# Substitutions in a nanobody against P2-like prophage tail protein X

The target is P2-like prophage tail protein X, from Pseudomonadota.

Target sequence: MRTYTTQDGDVLDALCYAEYGAEHGTTEAVLAVNPILAQHPAVLPAGVVILLPDLQSSSPVKTQVQLWD

Starting nanobody, numbered sequentially rather than by an antibody scheme: QVQLVESGGGLVQAGGSLTLSCVASGRTSDNYIYGWFRQAPGKEREFVAAIYWKEDDTNYADSVKGRFTISRDDAKNTVYLQMNSLKPEETAVYYCAAVEAGGILIPNGEDNYWGQGTQVTVSS

Co-folded model of the target and the binder:
Amino acid sequence: MRTYTTQDGDVLDALCYAEYGAEHGTTEAVLAVNPILAQHPAVLPAGVVILLPDLQSSSPVKTQVQLWD
Amino acid sequence: QVQLVESGGGLVQAGGSLTLSCVASGRTSDNYIYGWFRQAPGKEREFVAAIYWKEDDTNYADSVKGRFTISRDDAKNTVYLQMNSLKPEETAVYYCAAVEAGGILIPNGEDNYWGQGTQVTVSS
Repeated sequence: MRTYTTQDGDVLDALCYAEYGAEHGTTEAVLAVNPILAQHPAVLPAGVVILLPDLQSSSPVKTQVQLWD
Repeated sequence: QVQLVESGGGLVQAGGSLTLSCVASGRTSDNYIYGWFRQAPGKEREFVAAIYWKEDDTNYADSVKGRFTISRDDAKNTVYLQMNSLKPEETAVYYCAAVEAGGILIPNGEDNYWGQGTQVTVSS
């Protein structure tokens, strides 16, 4: 995991998109490692330090998509 | 219960350097986020730097990148802030903060552990 420090007006969904791309479940993964964020407004002030989990690709895309017929 | 004690503040000329220390006691694991925040008179407390102890992962405010370095010493349970090329506008009380992972550091967060603060004064 790595640290991230918010900028004024950061929105959790938008920062997840910027950090992880258009993958589903990324916001839920961040909330799992920062459960207190569920109690905060979606718009965050500047200077909040949170953890970002490693949602790294574990395999090549071709091996995950075997049904190309 | 984590206790944080800052030291190393003082008076320094612009362009000078200063090292702050934050000794953490009562920590039961390496799963903590530590941070340095600062507050100038009449201003809100602002983020300076953070370190995730477990992975030695660091993050900095844009205004201090390249000049400040946050680090840790496992043997001394100490977080450091090396401040180089100091500017007069960096005069403030510097606070050490900590939270166990799962929590978040917030500039004035009641749920974070805070030290007493150490004054840094940068003269022009």

Every structure and outcome here is a prediction model's reading of the interface, not a laboratory measurement.

Candidate 1. I104→V + L105→G shortens two neighbours in the binder's CDR3 loop. I104 rests against target I36, L37, H40, V48 and I50, while L105 lies on target V49 and shares a backbone hydrogen bond with it. The result is a large predicted loss, and the starting design remains the current lead. The model cannot place this candidate reliably. Glycine removes a nonpolar side chain and loosens the backbone, a plausible cause, though the two substitutions cannot be separated here.

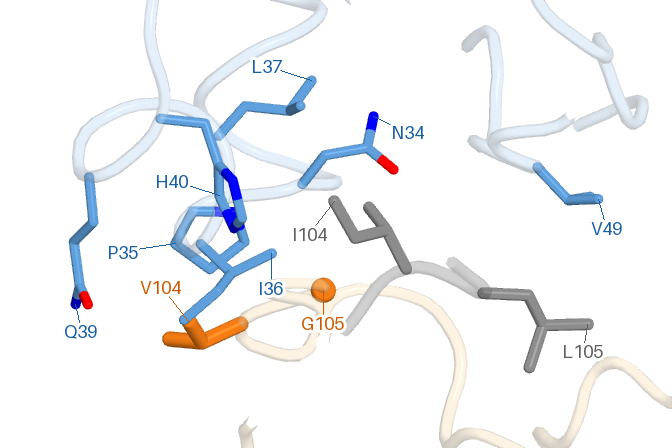
I104→V + L105→G overlaid on the earlier pose, with old side chains gray, new ones orange, and target residues, including I36, H40 and V49, blue. Dashes in these pictures mark polar contacts in a single prediction; a bond that most other predictions lack is treated as absent in the text.

Candidate 2. In G102→D + L105→A, the outgoing glycine grazes target V33, N34, P35 and I36, and the leucine is the partner of target V49. By the model, this candidate is far less likely to bind. No dependable arrangement emerges. Alanine may be too small to cover the target's valine, or aspartate may bring an unwelcome charge to a mostly nonpolar surface.

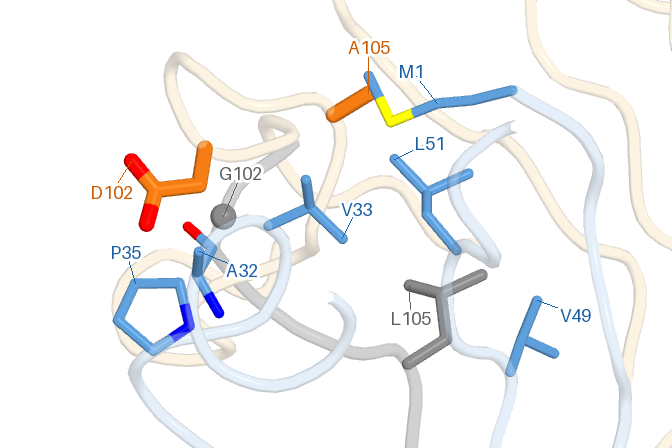
G102→D + L105→A on the earlier pose, with target V33, P35, V49 and L51.

Candidate 3. Y52→F + E55→D + L105→I spans CDR2 and CDR3. Binder Y52 leans on target L51, E55 touches target M1 and hydrogen-bonds to its backbone, and L105 pairs with target V49. The combination is predicted to be tolerated, with no real change, and is not carried forward. F52 touches target M1 and L51, D55 keeps the hydrogen bond, and I105 preserves both of leucine's interactions. Elsewhere, binder D111 meets target I36, while binder F47 and I104 lose target G47 and H40, respectively. These conservative replacements seem to do much the same work as the originals.

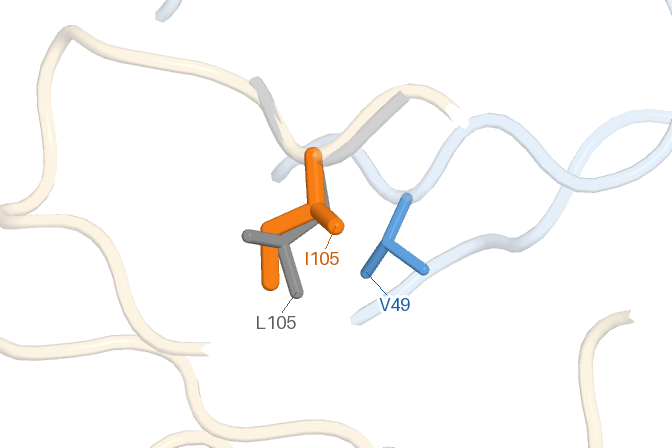
L105→I beside target V49.

Candidate 4. Next is D57→Y + G103→N. Binder D57 lies against target R2 and hydrogen-bonds to both the backbone and side chain of target T3, while G103 skims target N34 and I36. The pair is predicted to be very damaging, and the model finds no convincing placement. A bulky ring probably cannot reproduce aspartate's compact hydrogen bonding, and asparagine may also disturb the shape of CDR3.

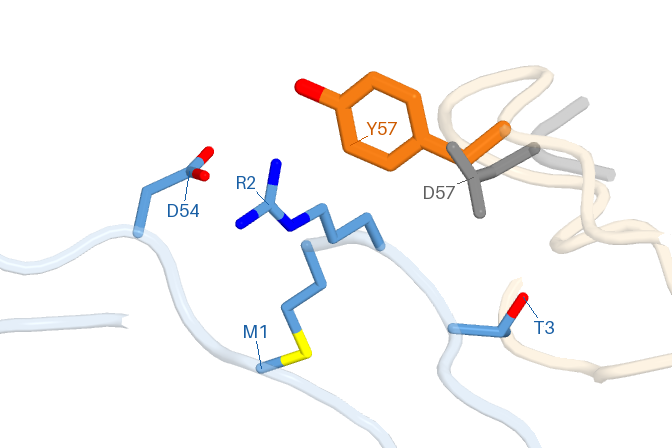
D57→Y with target M1, R2, T3 and D54.

Candidate 5. Y32→F + I104→V + I106→E changes one CDR1 residue and two in CDR3. Binder Y32 has no consistent target contact, I104 sits on the patch formed by target I36, L37, H40, V48 and I50, and I106 touches target V48. This brings a predicted gain, and the candidate becomes the current lead. V104 keeps the patch except for H40, and E106 now hydrogen-bonds to that target histidine while still touching V48. F32 makes no steady contact. Glutamate may suit the rim of the patch because its carbon stem can pack while its tip reaches a polar partner, although its contribution is not isolated.

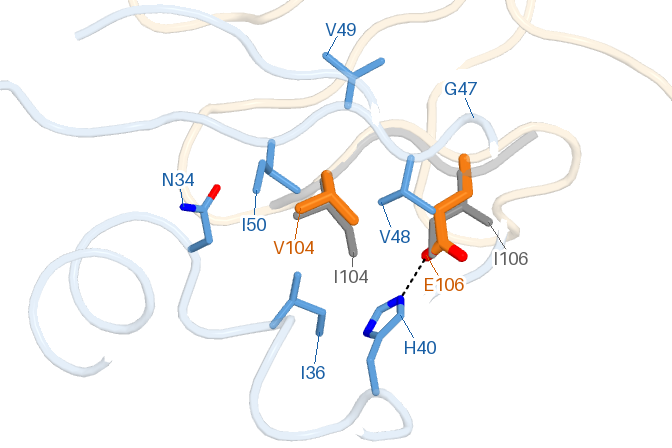
I104→V + I106→E among target I36, H40, V48 and I50.

Candidate 6. G103→A + P107→R replaces a glycine that brushes target I36 and a proline that rests on target G47. A large predicted loss follows, with no trustworthy pose to inspect. Glycine permits unusual backbone angles and proline restricts them, so either substitution could reshape the loop that presents binder residues 104 to 106.

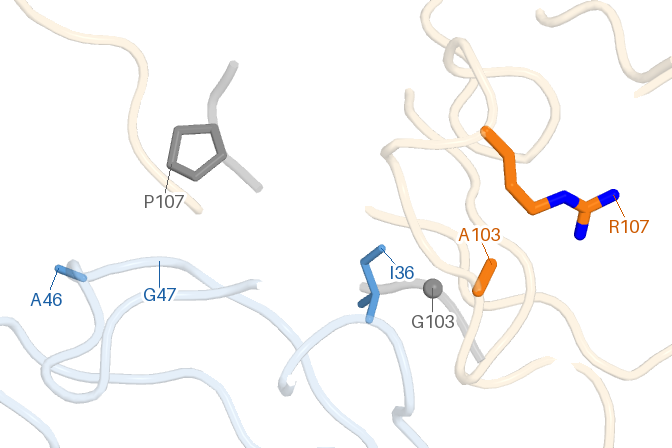
G103→A + P107→R superimposed on the earlier pose, near target I36, A46 and G47.

Candidate 7. V104→I + E106→I restores two starting residues and keeps F32. In the current lead, V104 touches target I36, L37, V48 and I50, and E106 engages target H40 and V48. The model finds this candidate less likely to bind. I104 regains contact with target H40 and I106 touches target V48, but the hydrogen bond is gone. Y32→F alone therefore does not reproduce the earlier gain, and the target histidine may be better served by a polar partner than by extra packing.

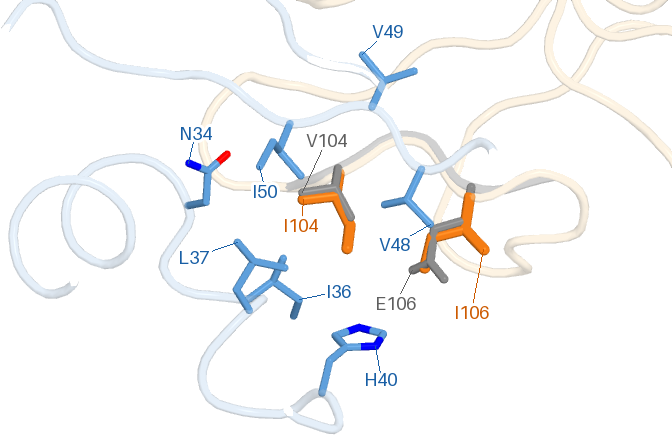
V104→I + E106→I with target I36, L37, H40, V48 and I50.

Candidate 8. E55→D + N108→Y makes one change each in CDR2 and CDR3. Binder E55 touches target M1 and bonds to its backbone, but also sits near the negative charge of target D54. N108 has no regular target partner. The pair is predicted to be advantageous, and both substitutions enter the current lead. D55 keeps the hydrogen bond, without the packing or the close approach of like charges, and Y108 makes no lasting contact. Less repulsion is a possible reason. However, E55→D was also part of the neutral candidate 3, so an indirect effect of the tyrosine may matter.

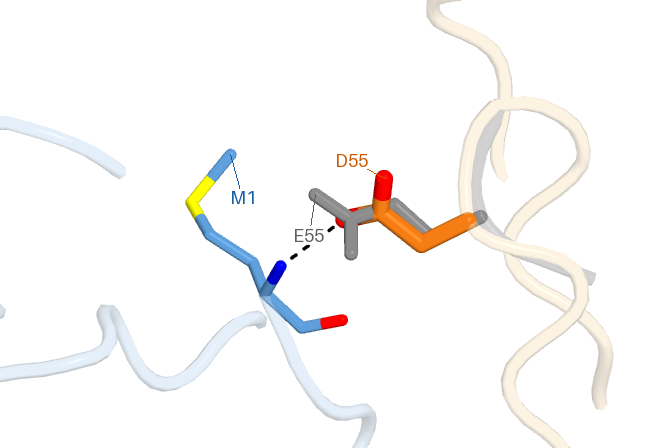
E55→D next to target M1.

Candidate 9. The substitutions are Y52→L + D55→I + G102→E. In the current lead, Y52 lies against target M1 and L51, D55 bonds to the backbone of M1, and G102 shares a backbone hydrogen bond with target I36. Binding becomes much less likely, by the model, which settles on no clear pose. Isoleucine cannot supply aspartate's hydrogen bond, leucine lacks tyrosine's broad face, and glutamate may crowd a close backbone approach. Any of these could contribute.

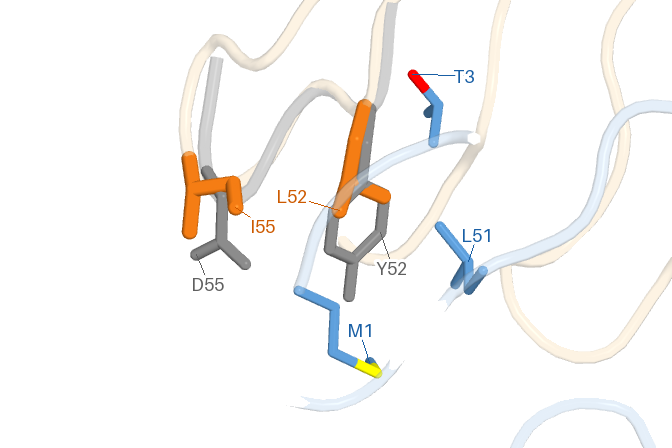
Y52→L + D55→I placed on the earlier pose, beside target M1, T3 and L51.

Candidate 10. D57→E + V104→E + L105→V alters the residue facing target R2 and T3, the valine on target I36, L37, V48 and I50, and the partner of target V49. The predicted loss is large. With no reliable complex to examine, the explanation rests on chemistry. Burying a glutamate among nonpolar side chains is the most obvious suspect, but the longer acid at 57 and the shorter side chain at 105 could also fit poorly.

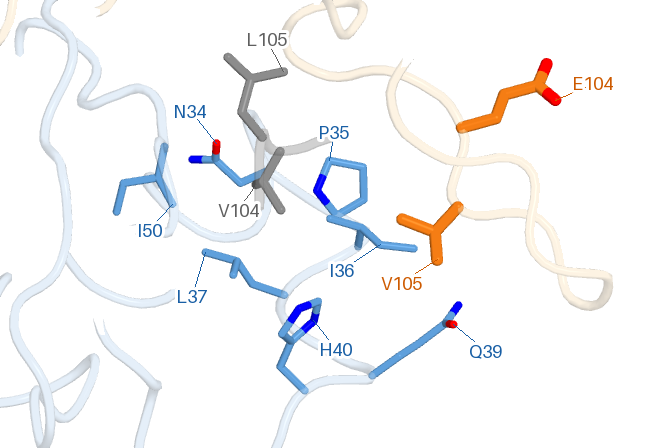
V104→E + L105→V on the earlier pose, with target I36, L37, H40 and I50.

Candidate 11. W53→L + T58→N changes two CDR2 residues. Binder W53 has no steady contact with the target, and T58 only grazes target T3. By the model, the candidate is more likely to bind, and it takes over as the current lead. L53 and N58 engage the target no more than their predecessors did, but neighbouring binder N59 gains a hydrogen bond to target T3. A subtle repositioning of CDR2 may be responsible, though the contacts do not reveal which substitution causes it.

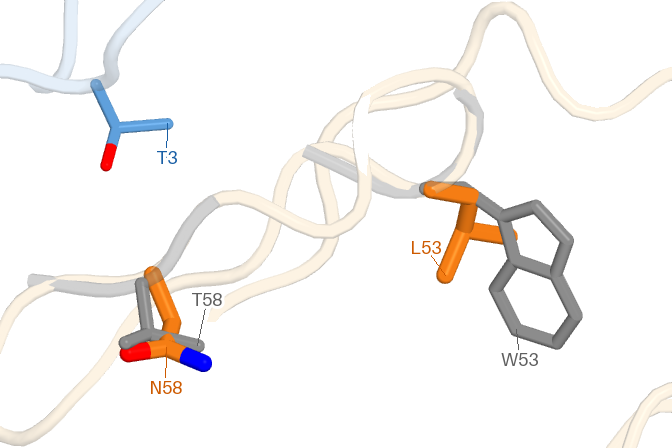
W53→L + T58→N shown with target T3.

Candidate 12. In N58→K + E106→V, the outgoing asparagine lightly touches target T3, while the glutamate lies against target H40 and V48 and hydrogen-bonds to the histidine. These changes are predicted to be strongly damaging. V106 retains only target V48. K58 still grazes target T3, but binder N59 loses both its hydrogen bond and its packing there. Polar contacts thus disappear in two separate places, and both may count toward the loss. As in candidate 7, the setback accompanies a nonpolar residue at binder position 106.

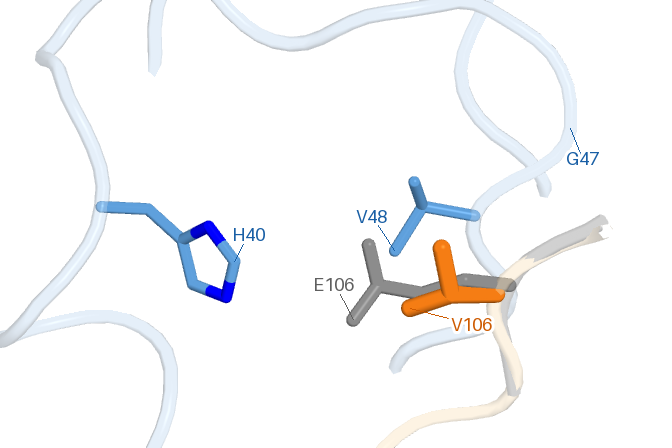
E106→V alongside target H40, G47 and V48.

Candidate 13. G102→Q + G103→S gives side chains to adjacent CDR3 glycines. G102 now skims the target from V33 to I36, and G103 brushes target I36. The model makes this candidate far less likely to bind and cannot dock it with confidence. Light contact need not mean spare room: these glycines may let the loop bend closely past the target.

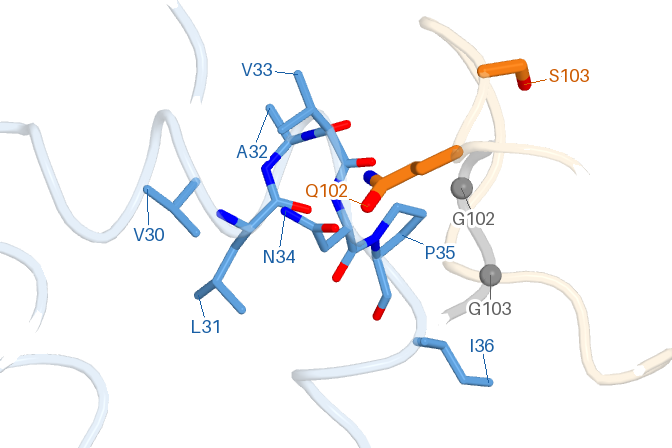
G102→Q + G103→S overlaid on the earlier pose, along target V30 to I36.

Candidate 14. N59→V + L105→G replaces an asparagine that hydrogen-bonds to target T3 and T5, along with the leucine paired with target V49. The outcome is a heavy predicted loss, and the binder's position becomes uncertain. Valine's side chain cannot hydrogen-bond to either threonine. Since L105→G also appeared in candidate 1, however, the glycine might account for much of the damage by itself.

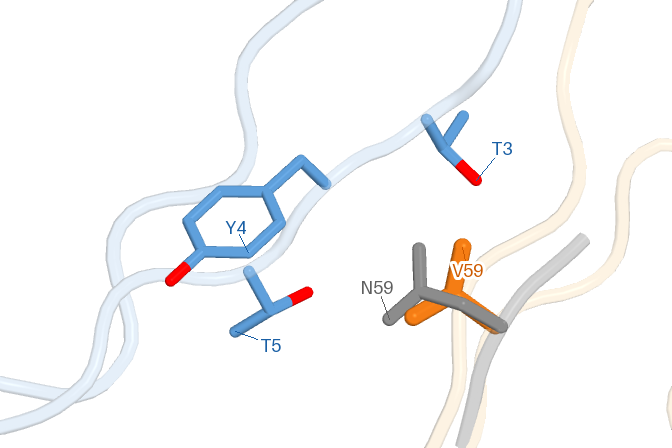
N59→V on the earlier pose, facing target T3, Y4 and T5.

Candidate 15. P107→R + D111→E acts on the later part of CDR3, where P107 sits on target G47 and D111 just reaches target I36. It is predicted to be severely damaging, and no well-defined complex results. P107→R is shared with candidate 6, which suggests that the compact, rigid proline matters, although neither candidate tests it alone.

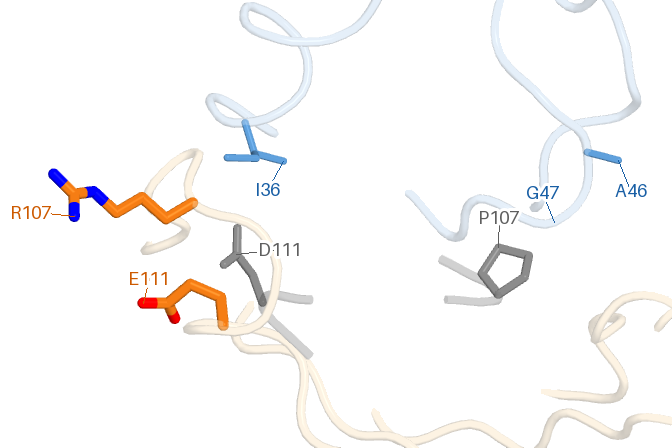
P107→R + D111→E superimposed on the earlier pose, with target I36, A46 and G47.

Candidate 16. D57→S + G102→S introduces two serines. Binder D57 touches target R2 and hydrogen-bonds to target T3, and G102 passes lightly over target V33 to I36. Again the model predicts a large loss. S57 still touches R2 but makes no hydrogen bond to T3, S102 grazes only target P35 and I36, and binder V104 loses target I50. Serine may be too short to stand in for aspartate, and even a small side chain at 102 may shift CDR3.

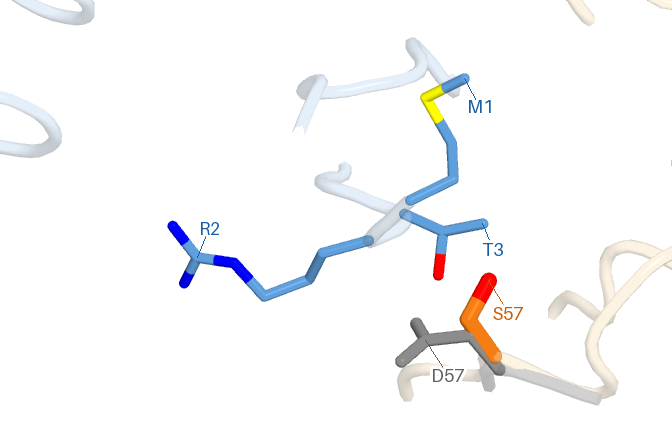
D57→S near target M1, R2 and T3.

Candidate 17. Y52→I + D55→L + G102→F puts nonpolar side chains at three positions. Binder Y52 covers target M1 and L51, D55 bonds to the backbone of M1, and G102 skirts target V33 to I36. This candidate is much less likely to bind, by the model, and has no secure placement. As in candidate 9, the likely costs are a lost aromatic ring, a lost hydrogen-bond acceptor and a lost glycine, in unknown proportions.

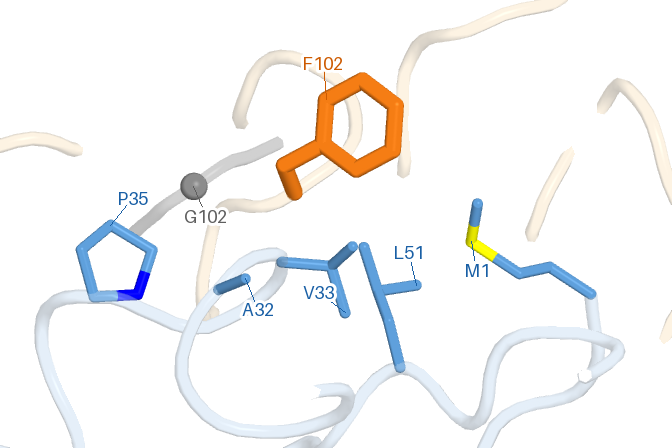
G102→F with target M1, A32, V33, P35 and L51.

Candidate 18. G102→F + G103→W puts aromatic rings on the two binder glycines, which make only glancing contact with the target between V33 and I36. The result is a steep predicted loss. F102 nevertheless lies against target V33 and P35, and W103 against target I36. These added contacts do not explain the outcome. Perhaps the loop pays more to accommodate the rings than their packing returns.

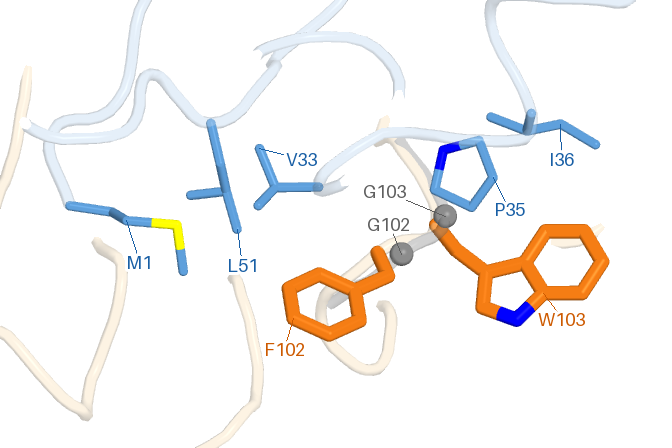
G102→F + G103→W beside target V33, P35 and I36.

The best design overall is candidate 11, which carries Y32→F + W53→L + E55→D + T58→N + I104→V + I106→E + N108→Y, accumulated through candidates 5, 8 and 11. By the model it is far more likely to bind than the starting nanobody, although confidence in its predicted interface is only moderate.

Final sequence: QVQLVESGGGLVQAGGSLTLSCVASGRTSDNFIYGWFRQAPGKEREFVAAIYLKDDDNNYADSVKGRFTISRDDAKNTVYLQMNSLKPEETAVYYCAAVEAGGVLEPYGEDNYWGQGTQVTVSS

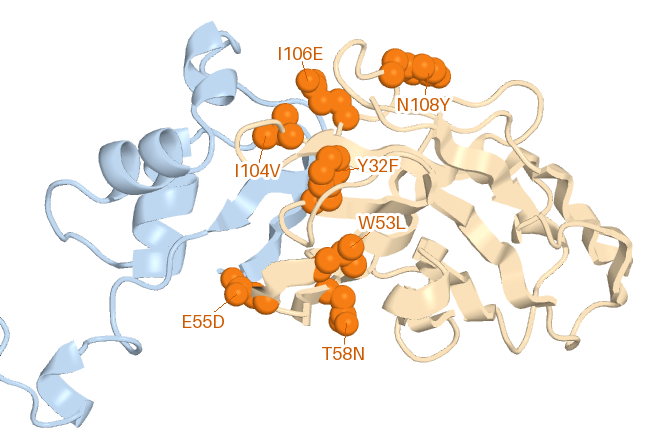
The whole final complex, with the target pale blue, the binder pale orange, and side chains that differ from the start as orange spheres.

Against this target, the predictions favor a CDR3 with a nonpolar centre and a polar rim. Binder position 104 suits a branched aliphatic residue, valine in the best design, against target I36, L37, V48 and I50. Position 105 suits leucine or isoleucine, covering target V49 while the backbones hydrogen-bond. Glutamate at 106 reaches target H40, and proline at 107 rests on target G47. Glycines at 102 and 103 appear worth keeping, since every candidate that replaces either suffers a large predicted loss, though always with more than one substitution present.

In CDR2, the predictions favor short polar side chains along the target's N-terminal stretch: D55 for the backbone of target M1, D57 for target R2 and T3, and N59 for target T3 and T5. An aromatic ring at binder position 52 covers target M1 and L51. Binder I33, F47 and A50 add packing around target L51, T5 and V49, but are never varied.

The predictions argue against charge at binder position 104, small residues at 105, nonpolar replacements for E106, arginine at 107, side chains on the two glycines, and giving up the CDR2 hydrogen bonds. Because every candidate combines substitutions, each of these preferences is an inference from the pattern of outcomes.